Side-chain replacements in a minibinder against a DUF2147 domain-containing protein

The starting design was a 67-residue minibinder that laid its N-terminal loop and two helices against a DUF2147 domain-containing protein from Sphingomonadales. Nothing was measured; all structures and effects on binding were computed predictions.

Target sequence: MTRPTLPALIAPLLLTLPGVAHAADPIAGRYLTEDGSGIVAIGACGKAMCGKLATIVRPTPNGPTTDVKNPDPALRTRPLLGMQILNGLTDKGGDWRGEIYDPRRGKTFKSVVSRNADGTLNVKGCLAFICQTQLWRPAR

Starting binder: QKQALLGFDIDEVFLEAIDKVKTEEDQKIFKSVLNEFGIPGEKKPKNWKEYKKEIKEKLERLLKKNQ

This is the structural model for those sequences.
Amino acid sequence: MTRPTLPALIAPLLLTLPGVAHAADPIAGRYLTEDGSGIVAIGACGKAMCGKLATIVRPTPNGPTTDVKNPDPALRTRPLLGMQILNGLTDKGGDWRGEIYDPRRGKTFKSVVSRNADGTLNVKGCLAFICQTQLWRPAR
Amino acid sequence: QKQALLGFDIDEVFLEAIDKVKTEEDQKIFKSVLNEFGIPGEKKPKNWKEYKKEIKEKLERLLKKNQ
Repeated sequence: MTRPTLPALIAPLLLTLPGVAHAADPIAGRYLTEDGSGIVAIGACGKAMCGKLATIVRPTPNGPTTDVKNPDPALRTRPLLGMQILNGLTDKGGDWRGEIYDPRRGKTFKSVVSRNADGTLNVKGCLAFICQTQLWRPAR
Repeated sequence: QKQALLGFDIDEVFLEAIDKVKTEEDQKIFKSVLNEFGIPGEKKPKNWKEYKKEIKEKLERLLKKNQ
């Protein structure tokens, strides 16, 4: 009768996990934008985090359904639904930094995203040295 | 056909920012940012002090209307 294998092999598996960073988990999720008009789904995109407009909650009356304000004419027909709004957010020591695209203006801002203790996000958009912050609330 | 709009709007941060502008390069940048938000100077001010006064008064009026 051979002895059962030792469950102590778990120790080598712990050594294989130390390189896994949980930097992506603090902001992943679905969030209602501050004005309540849309839901952005934030998830991993490679080593960064990205956010897509997953739901249009309150559409603008008679507003376009495509990216009509984009400075590149070739992109103006792309749909707003499913569009990547938050781009390339990387962990920078307690917050996430990248870009945020505003389709109302066709403009990309530098972005700093941080998670509050209550699960809301501070979503900062900066154009040059002028920054504004929105509060995004968790959504289903 | 309607859309959700994500956007940044004029708020008190612009009043704070205009007081921190020191260099001519930053003055040009600040003017450009205000133009993107639809608040160009209506007159052609002679210098930064005149521009700053005009814009601060306009921003203060806009922010009071939103109360």

In the binder's loop, Leu6 rested against target Ile85, Ile100 and Trp136, while Phe8 lay across target strand residues Ile100, Phe109, Gly125, Gln132 and Gln134. The helices covered a hydrophobic patch formed by target Leu127, Phe129 and Ile130. Each mutant was made from, and compared with, the current lead, initially the starting design.

1. Phe8Asp was predicted to weaken binding. The phenyl ring had covered target Ile100, Phe109 and Gly125, whereas the mutant could not be placed reliably. A short, charged side chain was probably a poor match for this largely nonpolar surface.

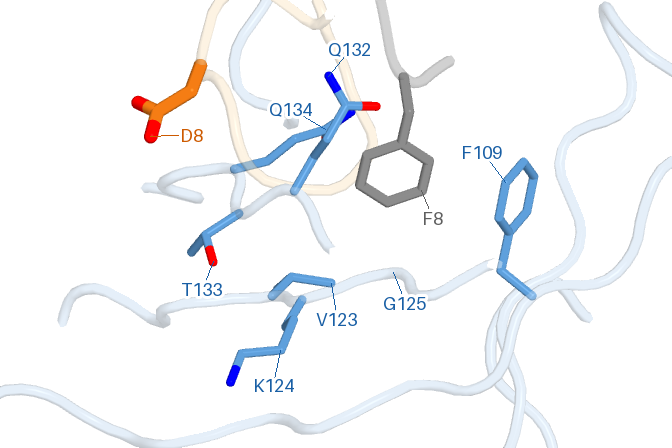
Phe8Asp overlaid on the earlier pose, with the old side chain gray, the new one orange, and target residues including Phe109, Gly125 and Gln132 blue. Each close-up shows one of several predicted models, with close polar atoms joined by dashes; some don't hold up in repeat predictions, and the text doesn't count them.

2. Leu5Trp was predicted to impair binding. The indole added packing against target Ser37, Leu53, Leu80 and Pro103, but binder Asp9 lost its salt bridge to target Arg104, and hydrogen bonds from Phe8 and Asp11 to target Arg105 and Gln132 disappeared. Accommodating the bulky ring may have shifted the loop.

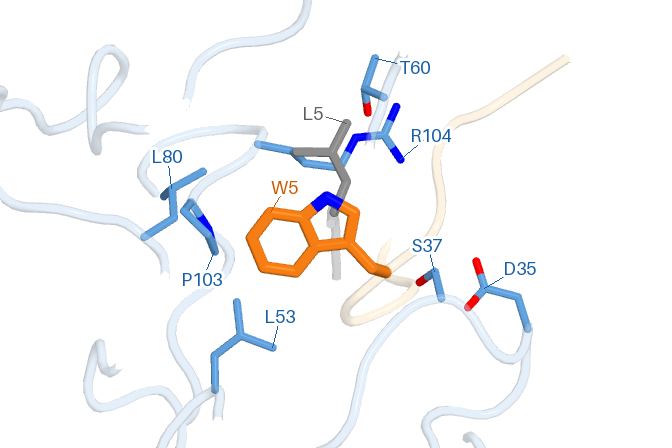
Leu5Trp beside target Ser37, Leu53, Leu80 and Pro103.

3. Ile29Tyr was predicted to destabilize the complex severely. Ile29, in the binder's second helix, had leaned on target Phe129. No dependable pose emerged with tyrosine, so a poor fit of the larger ring was only a possible explanation.

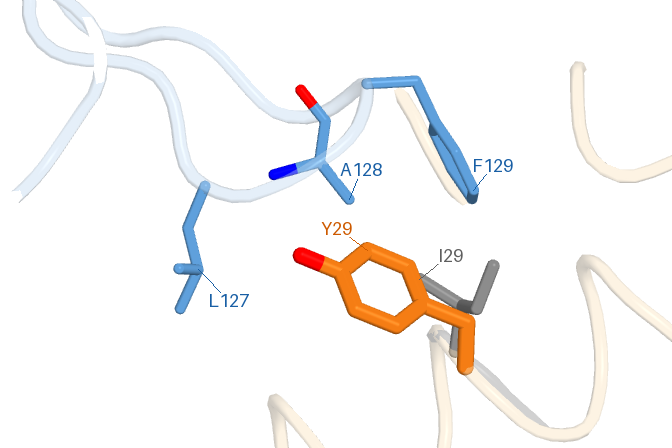
Ile29Tyr superposed on the earlier pose, near target Leu127, Ala128 and Phe129.

4. Leu6Phe was predicted to strengthen binding greatly and became the current lead. Phenylalanine kept the contacts with target Ile85, Ile100 and Trp136 and also reached Thr33, suggesting that it filled this hydrophobic site more completely. Neighboring binder Leu5 gained packing against target Pro103 and a backbone hydrogen bond to Arg104.

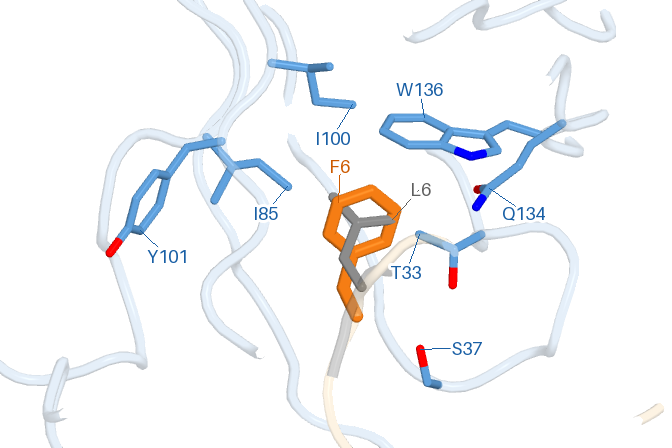
Leu6Phe among target Thr33, Ile85, Ile100 and Trp136.

5. Phe6Gln + Phe8Leu + Phe37Ile was predicted to be highly damaging. It removed both aromatic rings from the binder's loop, along with the one that met target Arg105 and Phe109 from the second helix, and left the binding mode uncertain. Lost aromatic packing was a likely cause, although no single replacement could be blamed.

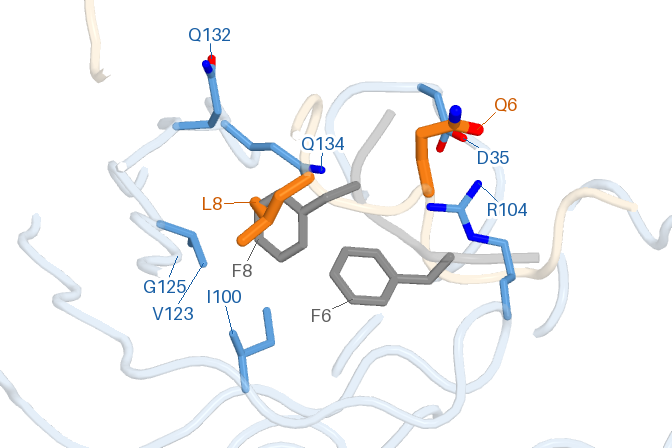
Phe6Gln and Phe8Leu with target Asp35, Ile100, Gly125 and Gln134.

6. Asp11Ile was predicted to weaken binding sharply. The aspartate, in the first helix, had packed against and hydrogen-bonded to target Gln132; isoleucine made no lasting target contact. Binder Glu36 and Phe37 also lost packing against target Leu127 and Phe109, respectively, while other contacts formed, hinting at a wider shift of the interface.

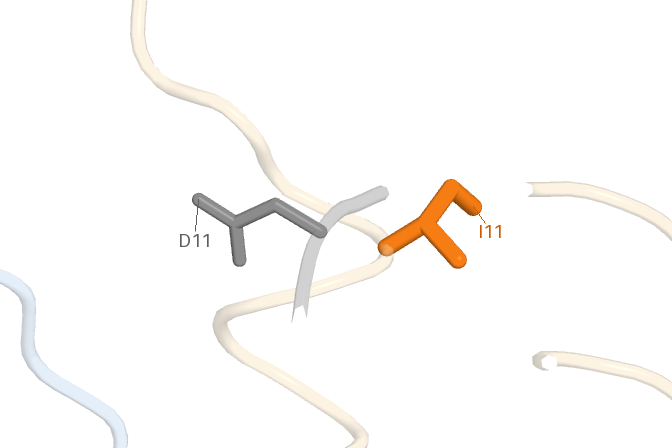
Asp11Ile with the earlier binder laid onto the new pose and no target residue near enough to draw.

7. With Phe8Ile, binding was predicted to be severely impaired. The ring's broad contact with the target strands gave way to an unresolved pose. Hydrophobicity alone thus seemed insufficient, perhaps because a β-branched side chain lacked the reach and flat face of phenylalanine.

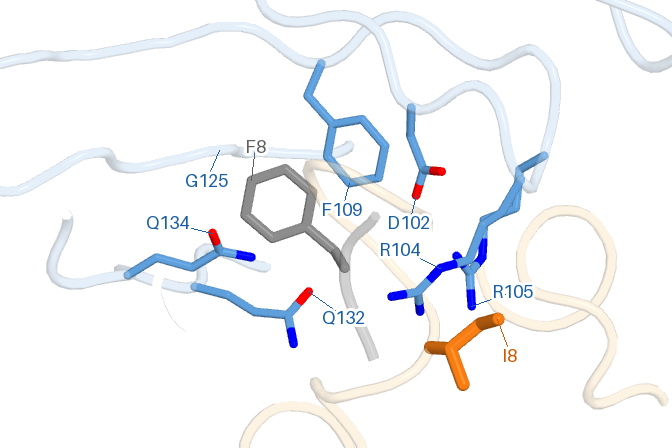
Phe8Ile overlaid on the earlier pose, with target Phe109, Gly125, Gln132 and Gln134.

8. Phe6Asp was predicted to destabilize the complex greatly, and no reliable arrangement was found. A carboxylate in place of the ring would presumably have been costly to bury among target Ile85, Ile100 and Trp136.

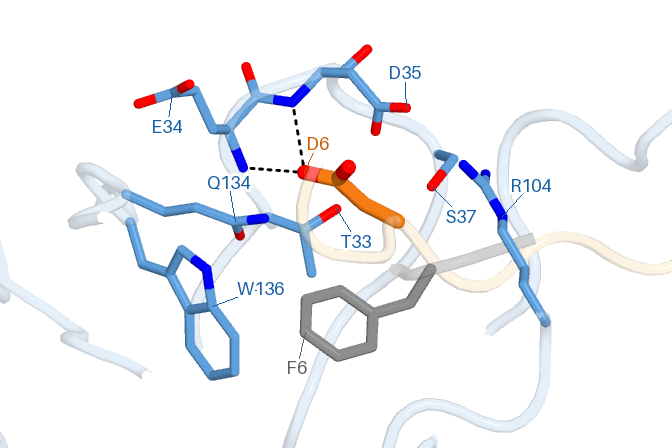
Phe6Asp near target Thr33, Asp35, Gln134 and Trp136.

9. Phe8Tyr was predicted to be very damaging. Tyrosine formed hydrogen bonds to the backbone of target Val123 and Gly125 but lost packing against Ile100 and the backbone hydrogen bonds to Asp102 and Arg105. Binder Asp11 also parted from target Gln132. Satisfying the added hydroxyl may have drawn the ring out of its preferred position.

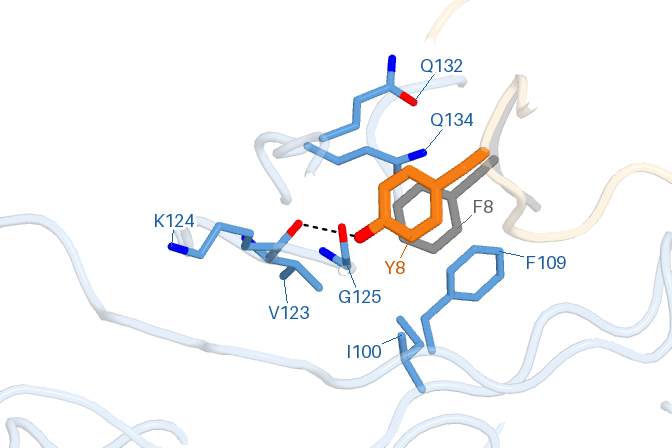
Phe8Tyr among target Ile100, Phe109, Val123 and Gly125.

10. Val13Met was predicted to improve binding and joined Leu6Phe in the current lead. Valine had only grazed target Ile130 and Cys131, whereas the longer, flexible methionine packed against both and against Phe109 and Gln132. Binder Ile10 also came to rest on target Arg105 and Phe109. These gains apparently outweighed the loss of the Asp9 salt bridge to target Arg104 and the Asp11 contacts with target Gln132.

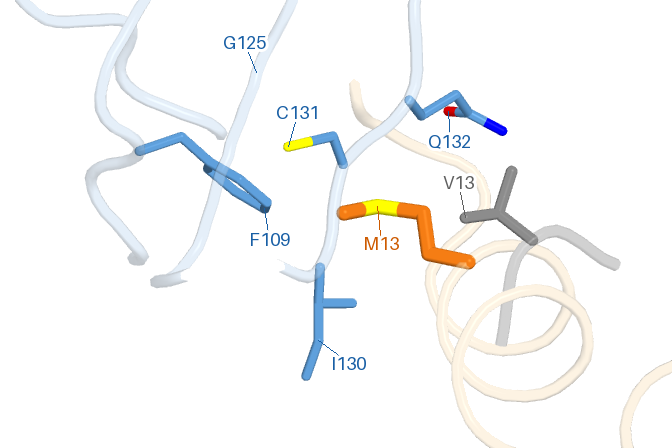
Val13Met with the earlier binder laid onto the new pose, beside target Phe109, Ile130, Cys131 and Gln132.

11. Ala17Ile was predicted to weaken binding. Isoleucine retained alanine's contact with target Ile130 and added Phe129. The contacts did not explain the decline, though space at this first-helix position may have been limited.

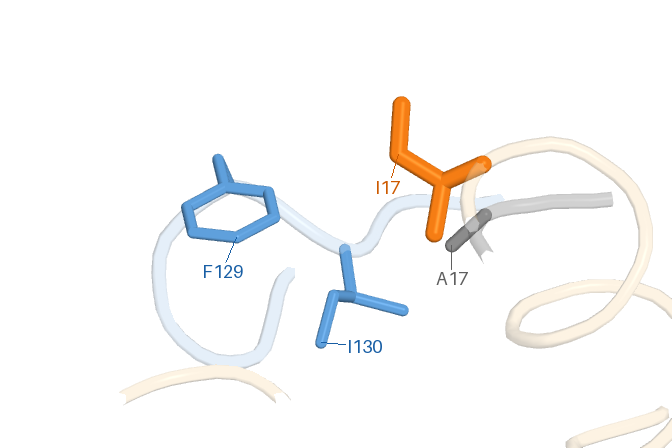
Ala17Ile next to target Phe129 and Ile130.

12. Phe30Tyr was predicted to be tolerated, leaving binding essentially unchanged, and the current lead was kept. Both rings lay against target Ile130, and tyrosine also touched Phe129, with no evident benefit.

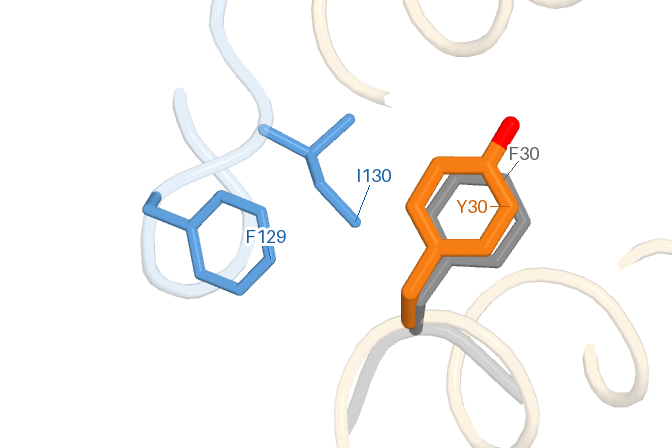
Phe30Tyr beside target Phe129 and Ile130.

13. Ala4Tyr + Ile10Trp + Phe37Ile was predicted to impair binding. Where alanine had made only glancing contact, Tyr4 met target Arg58 and formed a backbone hydrogen bond to Thr60. Trp10 added target Lys107, Leu127 and a hydrogen bond to Asp102, and Ile37 kept its predecessor's partners. Binder Lys2 and Gln3, however, lost contact with target Arg58 and Arg104. The individual effects could not be separated.

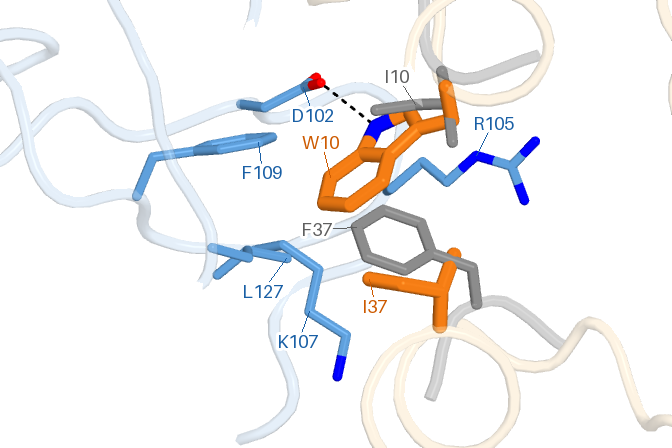
Ile10Trp and Phe37Ile with target Asp102, Arg105, Lys107, Phe109 and Leu127.

14. Met13Ile was predicted to weaken binding greatly. Isoleucine still touched target Ile130 and Gln132 but no longer packed against Phe109 or Cys131. Like valine, it was β-branched and probably too short to span the site.

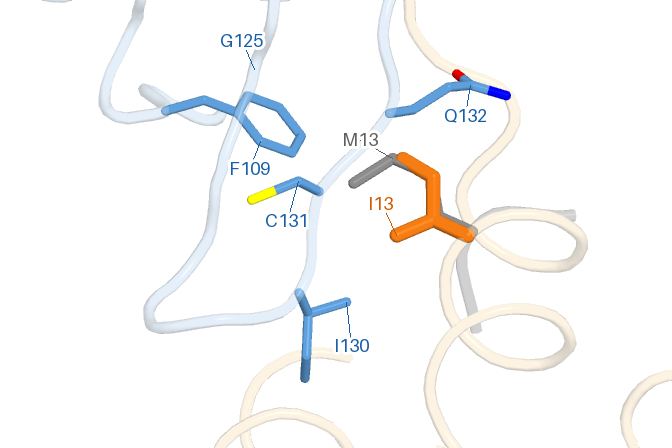
Met13Ile near target Phe109, Ile130, Cys131 and Gln132.

15. Leu5Gln was predicted to destabilize the complex. Leucine had packed against target Leu80 and Pro103 and made a backbone hydrogen bond to Arg104, while the polar glutamine merely brushed the surface. Together with the tryptophan result, this suggested a preference for a medium-sized nonpolar side chain.

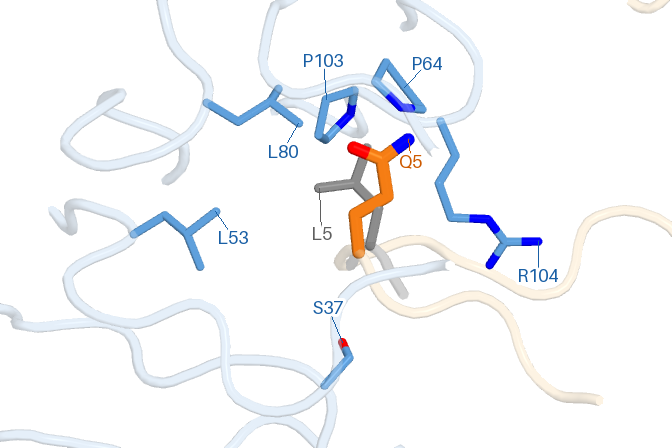
Leu5Gln beside target Ser37, Leu80, Pro103 and Arg104.

16. For Gly7Tyr, the predicted effect was strongly damaging. The backbone hydrogen bond to target Gln134 survived, but binder Leu5 switched its backbone hydrogen bond from target Arg104 to Ser37, and binder Lys2 left target Arg58. Glycine may have permitted a close-fitting loop conformation between the two phenylalanines.

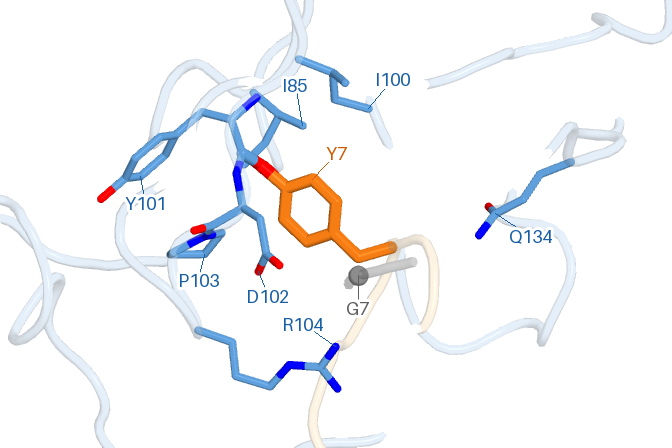
Gly7Tyr with target Ile100, Asp102, Arg104 and Gln134.

17. Ile29Met was predicted to impair binding. Methionine kept the contact with target Phe129 and added Ala128, so lost packing offered no explanation. As with tyrosine, a longer side chain appeared less suitable here than compact isoleucine.

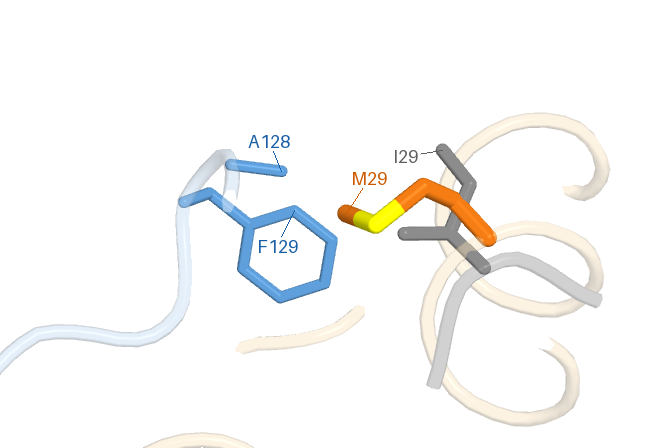
Ile29Met next to target Ala128 and Phe129.

18. Phe30Tyr + Pro40Lys + Gly41Ala was predicted to be advantageous and became the current lead. Tyr30 lay against target Ile130 as phenylalanine had, and binder loop positions 40 and 41 made no persistent target contact before or after. Because Phe30Tyr alone had been neutral, the loop replacements probably contributed, perhaps through the binder's own conformation, but the contacts did not show how.

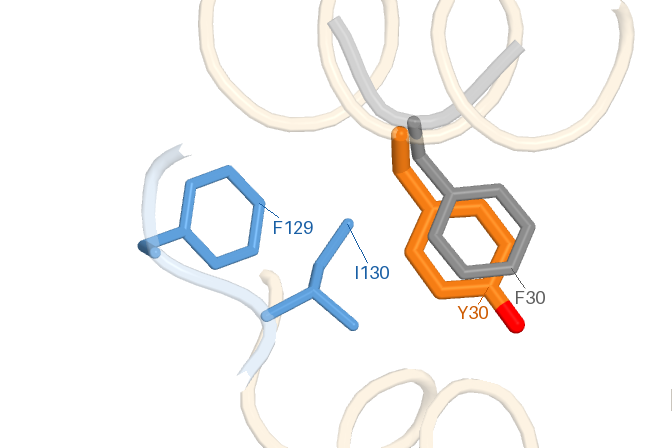
Phe30Tyr in the triple mutant, with target Phe129 and Ile130.

The best design overall carried Leu6Phe + Val13Met + Phe30Tyr + Pro40Lys + Gly41Ala. Its interface was modelled with confidence, and it was predicted to bind far better than the starting design.

Final binder: QKQALFGFDIDEMFLEAIDKVKTEEDQKIYKSVLNEFGIKAEKKPKNWKEYKKEIKEKLERLLKKNQ

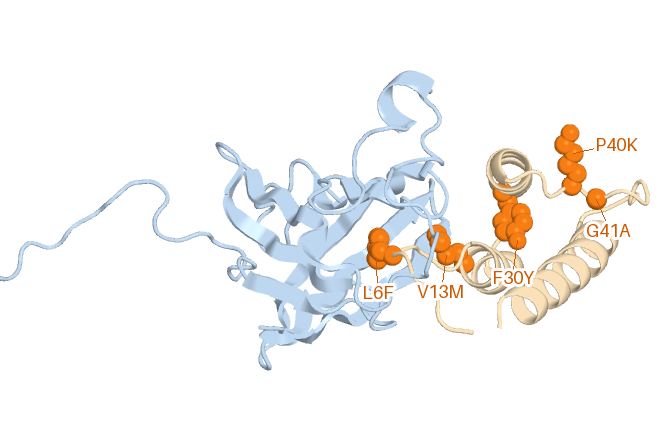
The whole final complex, with the target pale blue, the binder pale orange and side chains that differ from the start as orange spheres.

The predictions favored a binder loop with two phenylalanines separated by glycine: Phe6 against target Thr33, Ile85, Ile100 and Trp136, and Phe8 across target Ile100, Phe109 and Gly125. Leucine suited position 5, beside target Leu80 and Pro103, and backbone hydrogen bonds tied the loop to target Asp102, Arg104, Gln132 and Gln134. In the helices, they favored a long, unbranched methionine at 13 to reach target Phe109 and Cys131, small Ala17 against target Ile130, and compact Ile29 against target Phe129. Position 30 accepted phenylalanine or tyrosine, and aspartate was preferred to isoleucine at 11. Binder Glu36 and Phe37 bordered the interface at target Lys107, the former through a salt bridge.

The predictions disfavored aspartate at either aromatic anchor, isoleucine or even an added hydroxyl at 8, glutamine at 5, β-branching at 13, and larger or longer side chains at 5, 7, 17 and 29. Additional contacts alone were no assurance of stronger predicted binding, particularly when they came at the expense of the loop's existing hydrogen bonds.